# A helical minibinder against a DED domain-containing protein

The binder covered a patch of helices and loops in the C-terminal part of its target, a DED domain-containing protein from Sauria. This surface mixed nonpolar and aromatic side chains with polar and charged ones.

Target sequence: MADNDNVLFRQQLLSIDENLGKDNVEDLKFLCSDFISLKKLETVKSALDIFQFLINEDLINKDDTFLIAELLYVIGYNSLLQKLGYTKVIVQEELPKRGKVSDYRQLLYKITQDLTKDNVENAVFLLKMHLPKKQPSMSALELLTSLEKKGLLLESNLSVIEYICQKTAPHLLKKIEMYKQAKGV

Starting binder, 70 residues: SEEEEKYVEQIRLYLFLARQYIMEIEELAKEGGPPSDILIEIAIEKVEEALRHAREAAEKLEKAVEEELN

Predicted structure:
Amino acid sequence: MADNDNVLFRQQLLSIDENLGKDNVEDLKFLCSDFISLKKLETVKSALDIFQFLINEDLINKDDTFLIAELLYVIGYNSLLQKLGYTKVIVQEELPKRGKVSDYRQLLYKITQDLTKDNVENAVFLLKMHLPKKQPSMSALELLTSLEKKGLLLESNLSVIEYICQKTAPHLLKKIEMYKQAKGV
Amino acid sequence: SEEEEKYVEQIRLYLFLARQYIMEIEELAKEGGPPSDILIEIAIEKVEEALRHAREAAEKLEKAVEEELN
């Protein structure tokens, strides 16, 4: 009985992983940085690796897959929710009391989705002395991750992302300002 | 050490940001008038914020150097 339930659980996770591409795995790594150390995230090759880390931290199990549903919802993969027995509506109703992905992570994720390739290229040009020198093409997600790794971007210190948005994508400044007002920072 | 280099880089970035906002203040001061005054106040707040972060990084650097010497 318990062994059969664990097999079914792992089959659900495998089915979800099969529908997630390389870019989706990078999105999940970004969203999970509060749960999984950056060192461990560097070893991730698939969503299954992420799921195993979440199991090891007791954040998901056969009886509670809500964190996976939350992650899928945040990255916009609502079609996969049914594989876990969720709907978009159910996830939305449960988020206020069960959500684990911080508003900070979600803010940064939304910024990475709204920055254009040109915005990122301009930001890299403005900050190149503070970034890896041999990154010929850098995504918005890679840019923000690099800044976080260097301690240049923190929840308590949004100065660098405010500067980037001011210079390359001013329409995103309102999103940051609304976050800061909501958090009192 | 790598930790010390990280804090040096943080100081360098925050001083760079402070300099950028000071240059904005200089440009706004050339234009003058009430709309520029409001933007100057905002830019001053950004300078102060950047300098505070630079000081915080310098304090972390000092602690890291002390740990290495002991």
């Amino acid at each position: 009985m318990a062994d059969n339930d664990n097999v079914l659980f792992r089959q659900q996770l495998l089915s979800i992983d099969e529908n997630l591409g390389k870019d989706n795995v990078e999105d999940l790594k970004f969203l999970c940085s509060d749960f999984i150390s950056l060192k461990k995230l560097e070893t991730v090759k698939s969503a299954l690796d992420i799921f195993q880390f979440l199991i090891n931290e007791d954040l998901i199990n056969k009886d509670d897959t809500f964190l996976i549903a939350e992650l899928l919802y945040v990255i916009g993969y609502n079609s996969l929710l049914q594989k876990l027995g969720y709907t978009k509506v159910i996830v939305q109703e449960e988020l206020p009391k069960r959500g684990k992905v911080s508003d900070y992570r979600q803010l940064l994720y939304k910024i990475t989705q709204d920055l254009t390739k040109d915005n990122v290229e301009n930001a890299v040009f403005l900050l190149k002395m503070h970034l890896p020198k041999k990154q010929p093409s850098m995504s918005a997600l890679e840019l923000l991750t690099s800044l976080e790794k260097k301690g240049l971007l923190l929840e308590s210190n949004l100065s660098v992302i405010e500067y980037i948005c001011q210079k390359t994508a001013p329409h995103l400044l309102k999103k940051i300002e609304m976050y800061k007002q909501a958090k009192g920072v | 050490s790598e930790e010390e280099e990280k804090y040096v880089e943080q100081i360098r970035l925050y001083l760079f940001l402070a300099r950028q906002y000071i240059m904005e203040i200089e440009e706004l001061a050339k234009e003058g008038g009430p709309p520029s005054d409001i933007l100057i106040e905002i830019a001053i707040e950004k300078v102060e914020e950047a300098l505070r972060h630079a000081r915080e990084a310098a304090e972390k650097l000092e602690k890291a150097v002390e740990e290495e010497l002991n």

The binder's first helix ran from target Lys150 and Leu152, past His130 and Val160, to Tyr163 and Gln166. Its second helix lay beside target Asn157, Ser159 and Glu162. All structures and binding outcomes here were computed, not measured. Each round applied substitutions to the baseline, meaning the best design up to that point.

## Round 1: Glu9→Thr

The Glu9→Thr variant looked like a better predicted binder than the starting design. On the first helix, Glu9 had rested against target His130 and hydrogen-bonded to it. Threonine gave up the bond but stayed against the histidine, while binder Tyr14 gained contact with target Leu152, and binder Leu17 with target Val160. The shorter, uncharged side chain may have let the helix settle onto these nonpolar residues. Thr9 was carried forward.

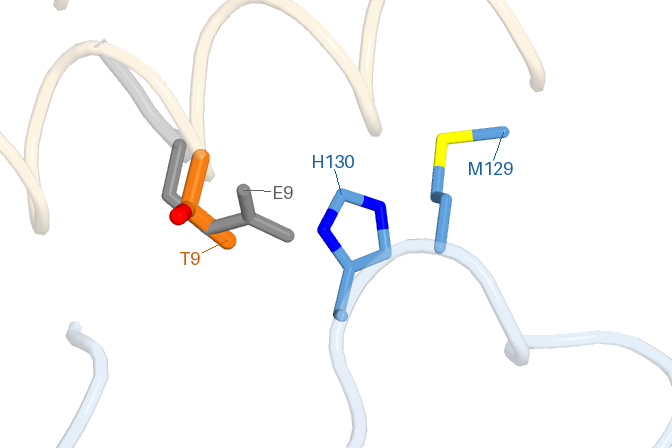
Glu9→Thr beside target Met129 and His130, with the old side chain in gray, the new one in orange and target residues in blue. Throughout, dashed lines are the polar contacts of just the one model drawn; the description keeps to bonds found in a majority of the models.

## Round 2: Leu13→Met and Leu17→Arg

Frankly, the mutant with Leu13→Met and Leu17→Arg looked like a large step backward in the prediction. Both leucines had sat in the middle of the interface, Leu13 against target His130, Leu152 and Val160, and Leu17 against Val160 and Tyr163. The variant could not be placed reliably on the target. Burying a charged arginine among nonpolar groups was a plausible cause, although the methionine could also have contributed. Neither was kept.

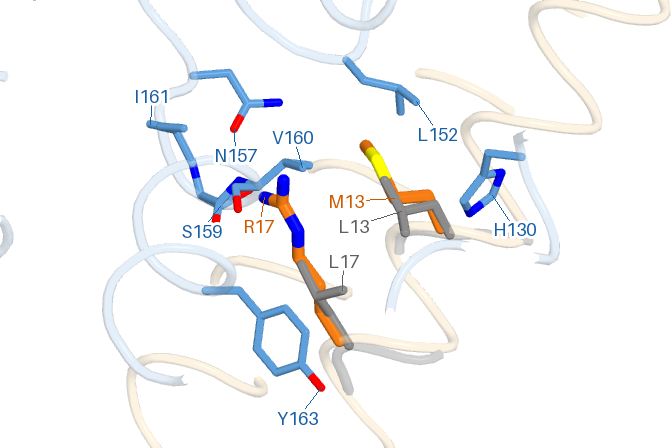
Leu13→Met and Leu17→Arg laid onto the earlier design's pose, near target His130, Leu152, Val160 and Tyr163.

## Round 3: Lys46→Arg

The computed binding outcome for Lys46→Arg, compared with the baseline, was a loss. Lys46, on the second helix, had formed a salt bridge with target Glu162, despite lying near the like charge of target Lys180. Arginine lost the bridge and only grazed target Gln166. Positive charge alone was apparently insufficient, perhaps because the broad guanidinium group fitted less well than lysine's compact amine. Lysine stayed.

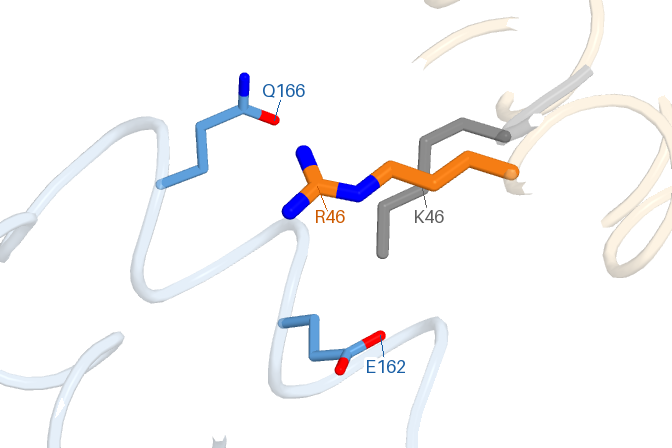
Lys46→Arg with target Glu162 and Gln166.

## Round 4: Gln10→Thr and Glu49→Asn

Had Gln10→Thr and Glu49→Asn been adopted, the predicted hold on the target would have been far weaker. Gln10, on the first helix, had hydrogen-bonded to the backbone of target Lys150 and lain against Gly151 and Leu152. Glu49, on the second, had sat near the like charge of target Glu162. No dependable bound arrangement emerged for the variant. Removing a repulsion would ordinarily help, so threonine's short reach was a reasonable suspect, but the effects were not separated. The baseline was unchanged.

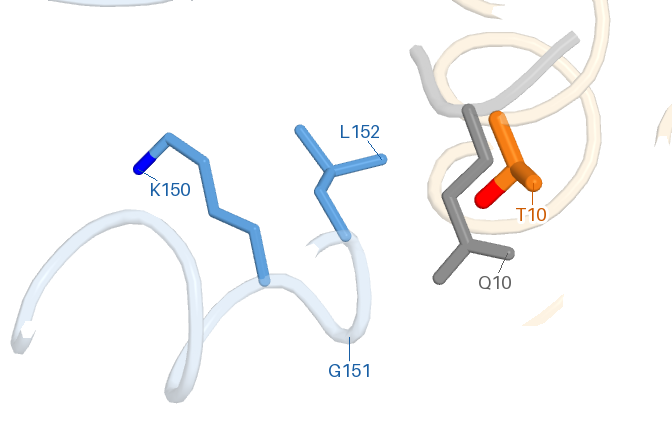
Gln10→Thr with target Lys150, Gly151 and Leu152.

## Round 5: Tyr14→His and His53→Phe

The variant with Tyr14→His and His53→Phe was modelled as a better binder than the baseline. On the first helix, His14 preserved tyrosine's hydrogen bond to target Asn157 but no longer touched Leu152. On the second, Phe53 gave up histidine's hydrogen bond to Asn157 and lay across both Asn157 and Ser159. Binder Tyr21 also gained a hydrogen bond to target Gln166. Broader coverage by the phenyl ring may have helped, though neither substitution could be credited alone. Both entered the baseline.

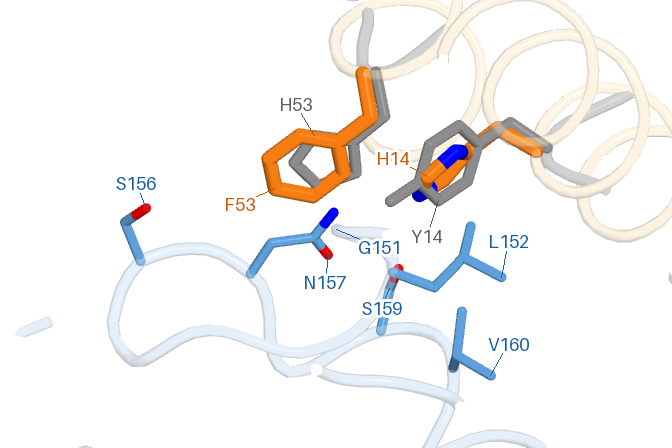
Tyr14→His and His53→Phe around target Leu152, Asn157 and Ser159.

## Round 6: Arg12→Lys, Leu17→Phe and Phe53→Leu

The mutant combining Arg12→Lys, Leu17→Phe and Phe53→Leu looked like a major setback for predicted binding. Arg12 had leaned on target His130, Leu17 had fitted among Ser159, Val160 and Tyr163, and Phe53 had covered Asn157 and Ser159. The variant's position was too uncertain to reveal new contacts. A rigid ring at position 17 might have crowded its site, but either accompanying change could have mattered too. All were discarded.

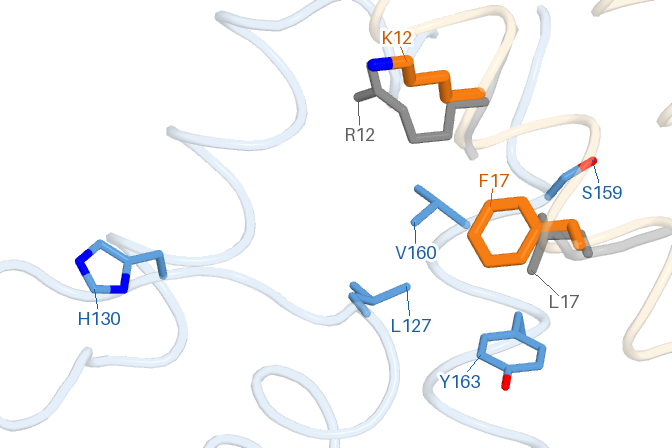
Leu17→Phe and Arg12→Lys near target His130, Ser159, Val160 and Tyr163.

## Round 7: Gln10→Glu

Against the baseline, the predicted result of Gln10→Glu was a loss. Glutamate still touched target Leu152 but lost the hydrogen bond to the Lys150 backbone and the contact with Gly151. Elsewhere, binder Thr9 reached target Leu152, and binder Leu17 came away from target Val160. Glutamine's amide can donate a hydrogen bond to a backbone carbonyl, whereas a similarly sized carboxylate cannot, which probably explained the difference. Gln10 was retained.

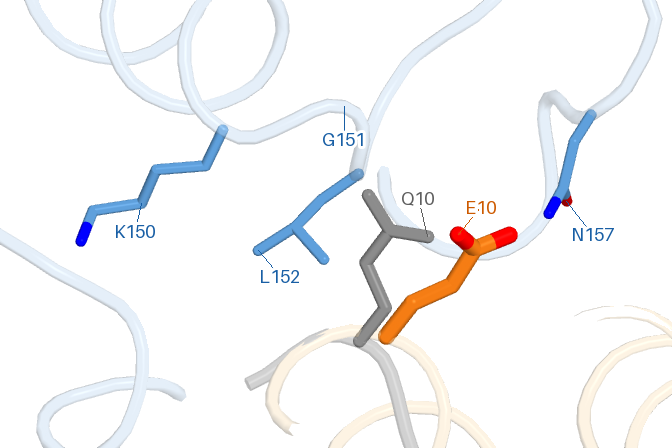
Gln10→Glu with target Lys150, Gly151, Leu152 and Asn157.

## Round 8: Leu13→Tyr, Leu17→Ile and Lys46→His

With Leu13→Tyr, Leu17→Ile and Lys46→His in place, the target was expected to be held much more weakly. These substitutions altered both the central leucines around target Val160 and the lysine paired with target Glu162, and no trustworthy complex resulted. Tyrosine's bulk, isoleucine's branching near the backbone and histidine's shorter reach were all possible causes. None was carried forward.

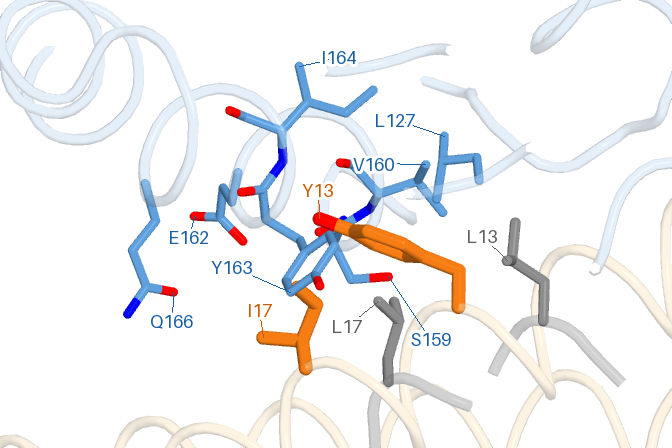
Leu13→Tyr and Leu17→Ile laid onto the earlier design's pose, near target Leu127, Val160 and Tyr163.

## Round 9: Phe16→Ser, Glu24→Tyr and Phe53→Arg

The variant with Phe16→Ser, Glu24→Tyr and Phe53→Arg looked like a far worse predicted binder than the baseline. On the first helix, Phe16 had spanned target His130 and Tyr163, and Glu24 had hydrogen-bonded to Gln166. Binder Phe53 had covered target Asn157 and Ser159. Where the variant would sit remained unresolved. Replacing both phenyl rings with polar groups may have removed useful packing, although a cost from Tyr24 could not be excluded. The baseline stood.

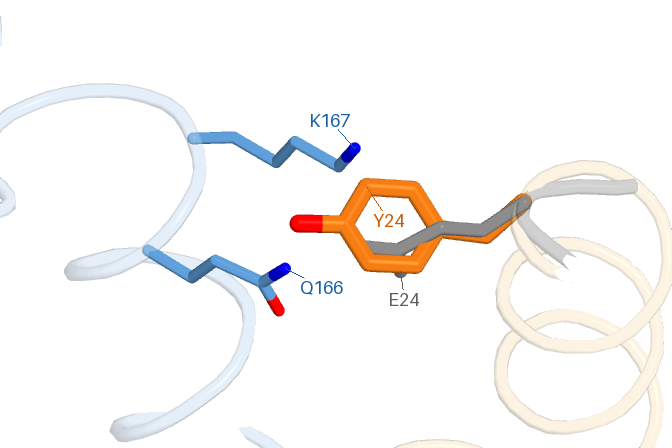
Glu24→Tyr laid onto the earlier design's pose, with target Gln166 and Lys167.

## Round 10: Gln20→Glu, Ser36→Ala and Ile38→Arg

The mutant carrying Gln20→Glu, Ser36→Ala and Ile38→Arg looked like an improvement in modelled binding. On the first helix, Glu20 kept glutamine's contact with target Tyr163 and added a hydrogen bond to it, consistent with a carboxylate being a good acceptor for a phenolic hydroxyl. Positions 36 and 38, on the second helix, had no lasting contact with the target before or after. The new bond was the most visible explanation, but indirect effects of the other changes remained possible. All three were kept.

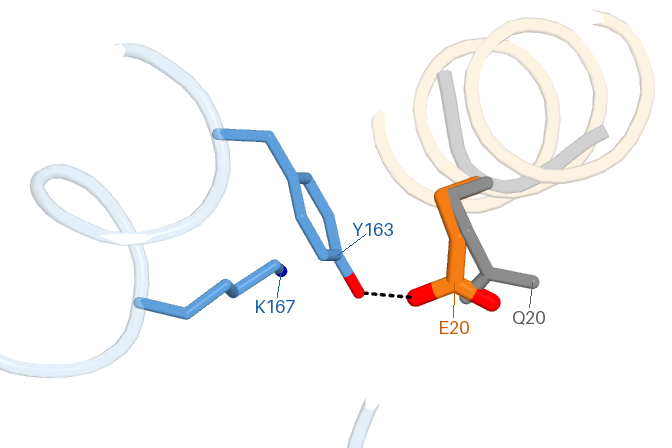
Gln20→Glu with target Tyr163 and Lys167.

## Round 11: Phe16→Asp

For Phe16→Asp, the computed outcome relative to the baseline was a loss. The phenyl ring had lain against target His130 and Tyr163, while aspartate offered only a hydrogen bond to His130. Binder Leu17 also lost contact with target Ser159, and binder Glu20 lost its hydrogen bond to Tyr163. A small charged group apparently could not replace the ring's broad packing surface. Phe16 stayed.

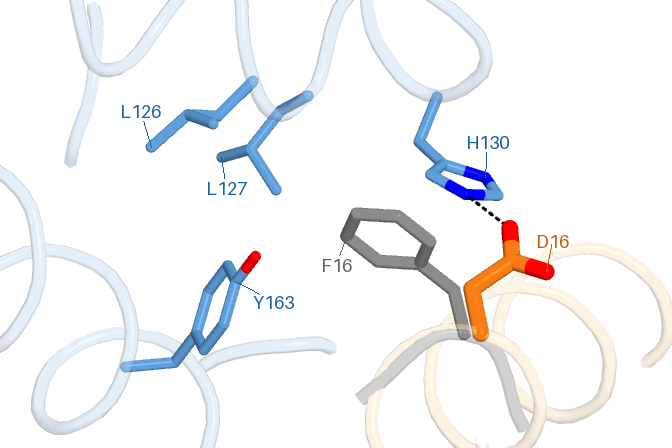
Phe16→Asp among target Leu126, Leu127, His130 and Tyr163.

## Round 12: Glu20→Ile

Had Glu20→Ile been adopted, the target would have been held far more weakly, according to the prediction. Isoleucine still touched target Tyr163, but its side chain could not hydrogen-bond to it. The bond from binder Tyr21 to target Gln166 disappeared too, and a new salt bridge between binder Glu24 and target Lys167 evidently did not compensate. This end of the interface seemed to need polar partners as well as packing. Glu20 was retained.

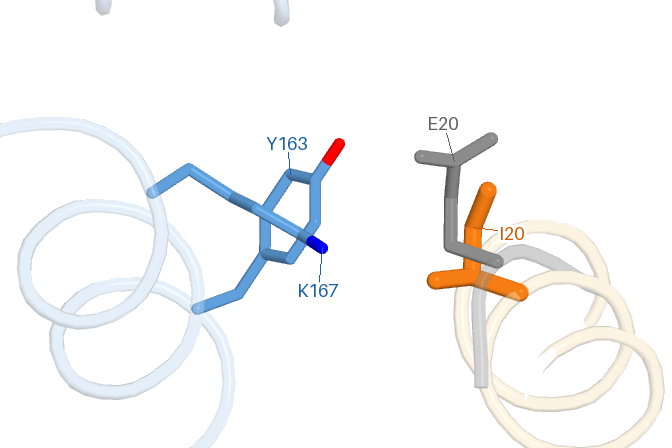
Glu20→Ile with target Tyr163 and Lys167.

## Round 13: Ile11→Val

The Ile11→Val variant was predicted to bind less well than the baseline. Neither side chain at this first-helix position touched the target consistently, yet nearby contacts shifted. Binder Lys6 moved from target Lys150 to Leu154, and binder Thr9 picked up target Leu152. Binder Gln10 switched its hydrogen bond from the backbone of target Lys150 to that of Gly151, while losing its packing against the glycine. Ile11 may have helped position the helix, though no direct contact explained the result. It was left in place.

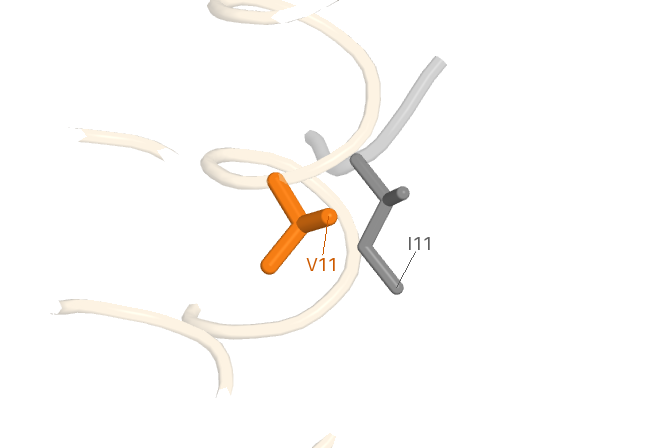
Ile11→Val, with no target residue close enough to be drawn.

## Round 14: Leu13→Val

The Leu13→Val mutant looked like a step forward in predicted binding. Valine maintained the contacts with target His130 and Leu152 but no longer reached Val160. No contact was gained, so the contacts did not explain the improvement. One possibility was that a more compact nonpolar side chain fitted the middle of the interface with less strain. Val13 joined the baseline.

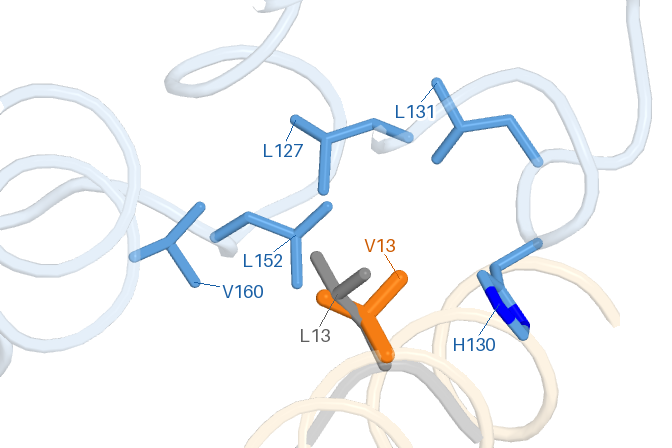
Leu13→Val near target His130, Leu152 and Val160.

## Round 15: Lys46→His

The modelled outcome for Lys46→His, set against the baseline, was a large loss. Lysine had supplied the salt bridge to target Glu162, and with histidine the binder found no well-defined placement. Histidine is shorter and mostly uncharged at neutral pH, so it probably could not sustain that pairing. Together with the arginine result, this suggested that both charge and geometry mattered. Lys46 was kept.

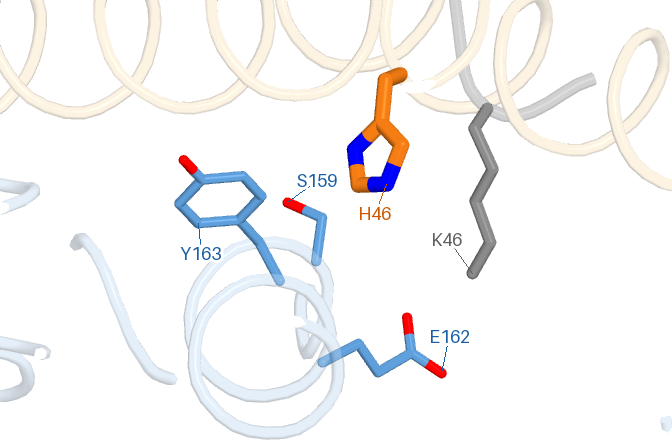
Lys46→His laid onto the earlier design's pose, with target Ser159, Glu162 and Tyr163.

## Round 16: Phe53→Lys

Adopting Phe53→Lys was predicted to loosen the hold on the target. Lysine stayed against target Asn157 and added a hydrogen bond to the Ser156 backbone, but lost contact with Ser159. Binder Tyr21 also lost its bond to target Gln166. A flat ring seemed to suit this surface better than a flexible charged chain, even one making a hydrogen bond. Phe53 remained.

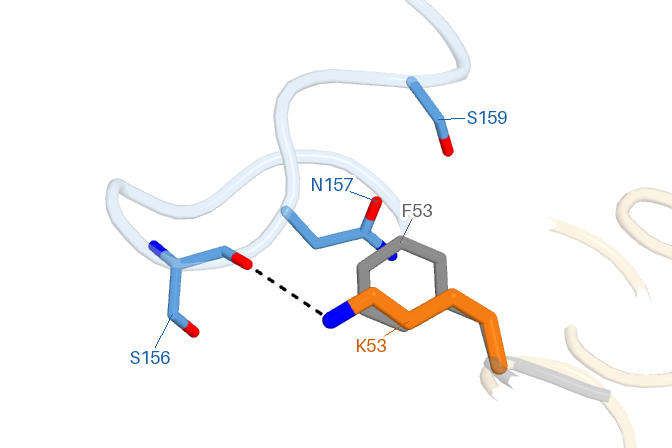
Phe53→Lys with target Ser156, Asn157 and Ser159.

## The final design

The best design overall came from round 14 and carried Glu9→Thr, Leu13→Val, Tyr14→His, Gln20→Glu, Ser36→Ala, Ile38→Arg and His53→Phe. It was predicted to bind far better than the starting design, and its interface was modelled with confidence.

Final binder: SEEEEKYVTQIRVHLFLAREYIMEIEELAKEGGPPADRLIEIAIEKVEEALRFAREAAEKLEKAVEEELN

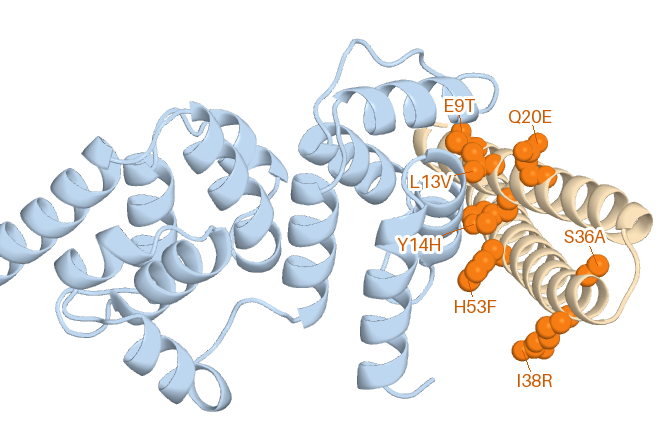
The whole final complex, with the target in pale blue, the binder in pale orange and side chains that differ from the start as orange spheres.

## What the target wants from a binder

The predictions favored a nonpolar middle on the binder's first helix: compact Val13 against target His130 and Leu152, aromatic Phe16 against Leu127, His130 and Tyr163, and Leu17 against Ser159, Val160 and Tyr163. Every variant that replaced Leu17 fared far worse, though each carried other substitutions. Nearby, threonine was preferred to glutamate at binder position 9.

Around that middle, they favored well-matched polar groups: the Gln10 amide for the backbone of target Lys150, the Glu20 carboxylate for target Tyr163, and Lys46 for target Glu162. Binder Tyr21 and Glu24 hydrogen-bonded to target Gln166. Binder His14 and Phe53, introduced together, gave target Asn157 a hydrogen-bond partner and a covering ring.

The changes to avoid, by these predictions, were glutamate at binder position 10, isoleucine at 20, arginine or histidine at 46, and the charged replacements tried for the rings at 16 and 53. Even shortening Ile11, which made no steady contact with the target, weakened predicted binding.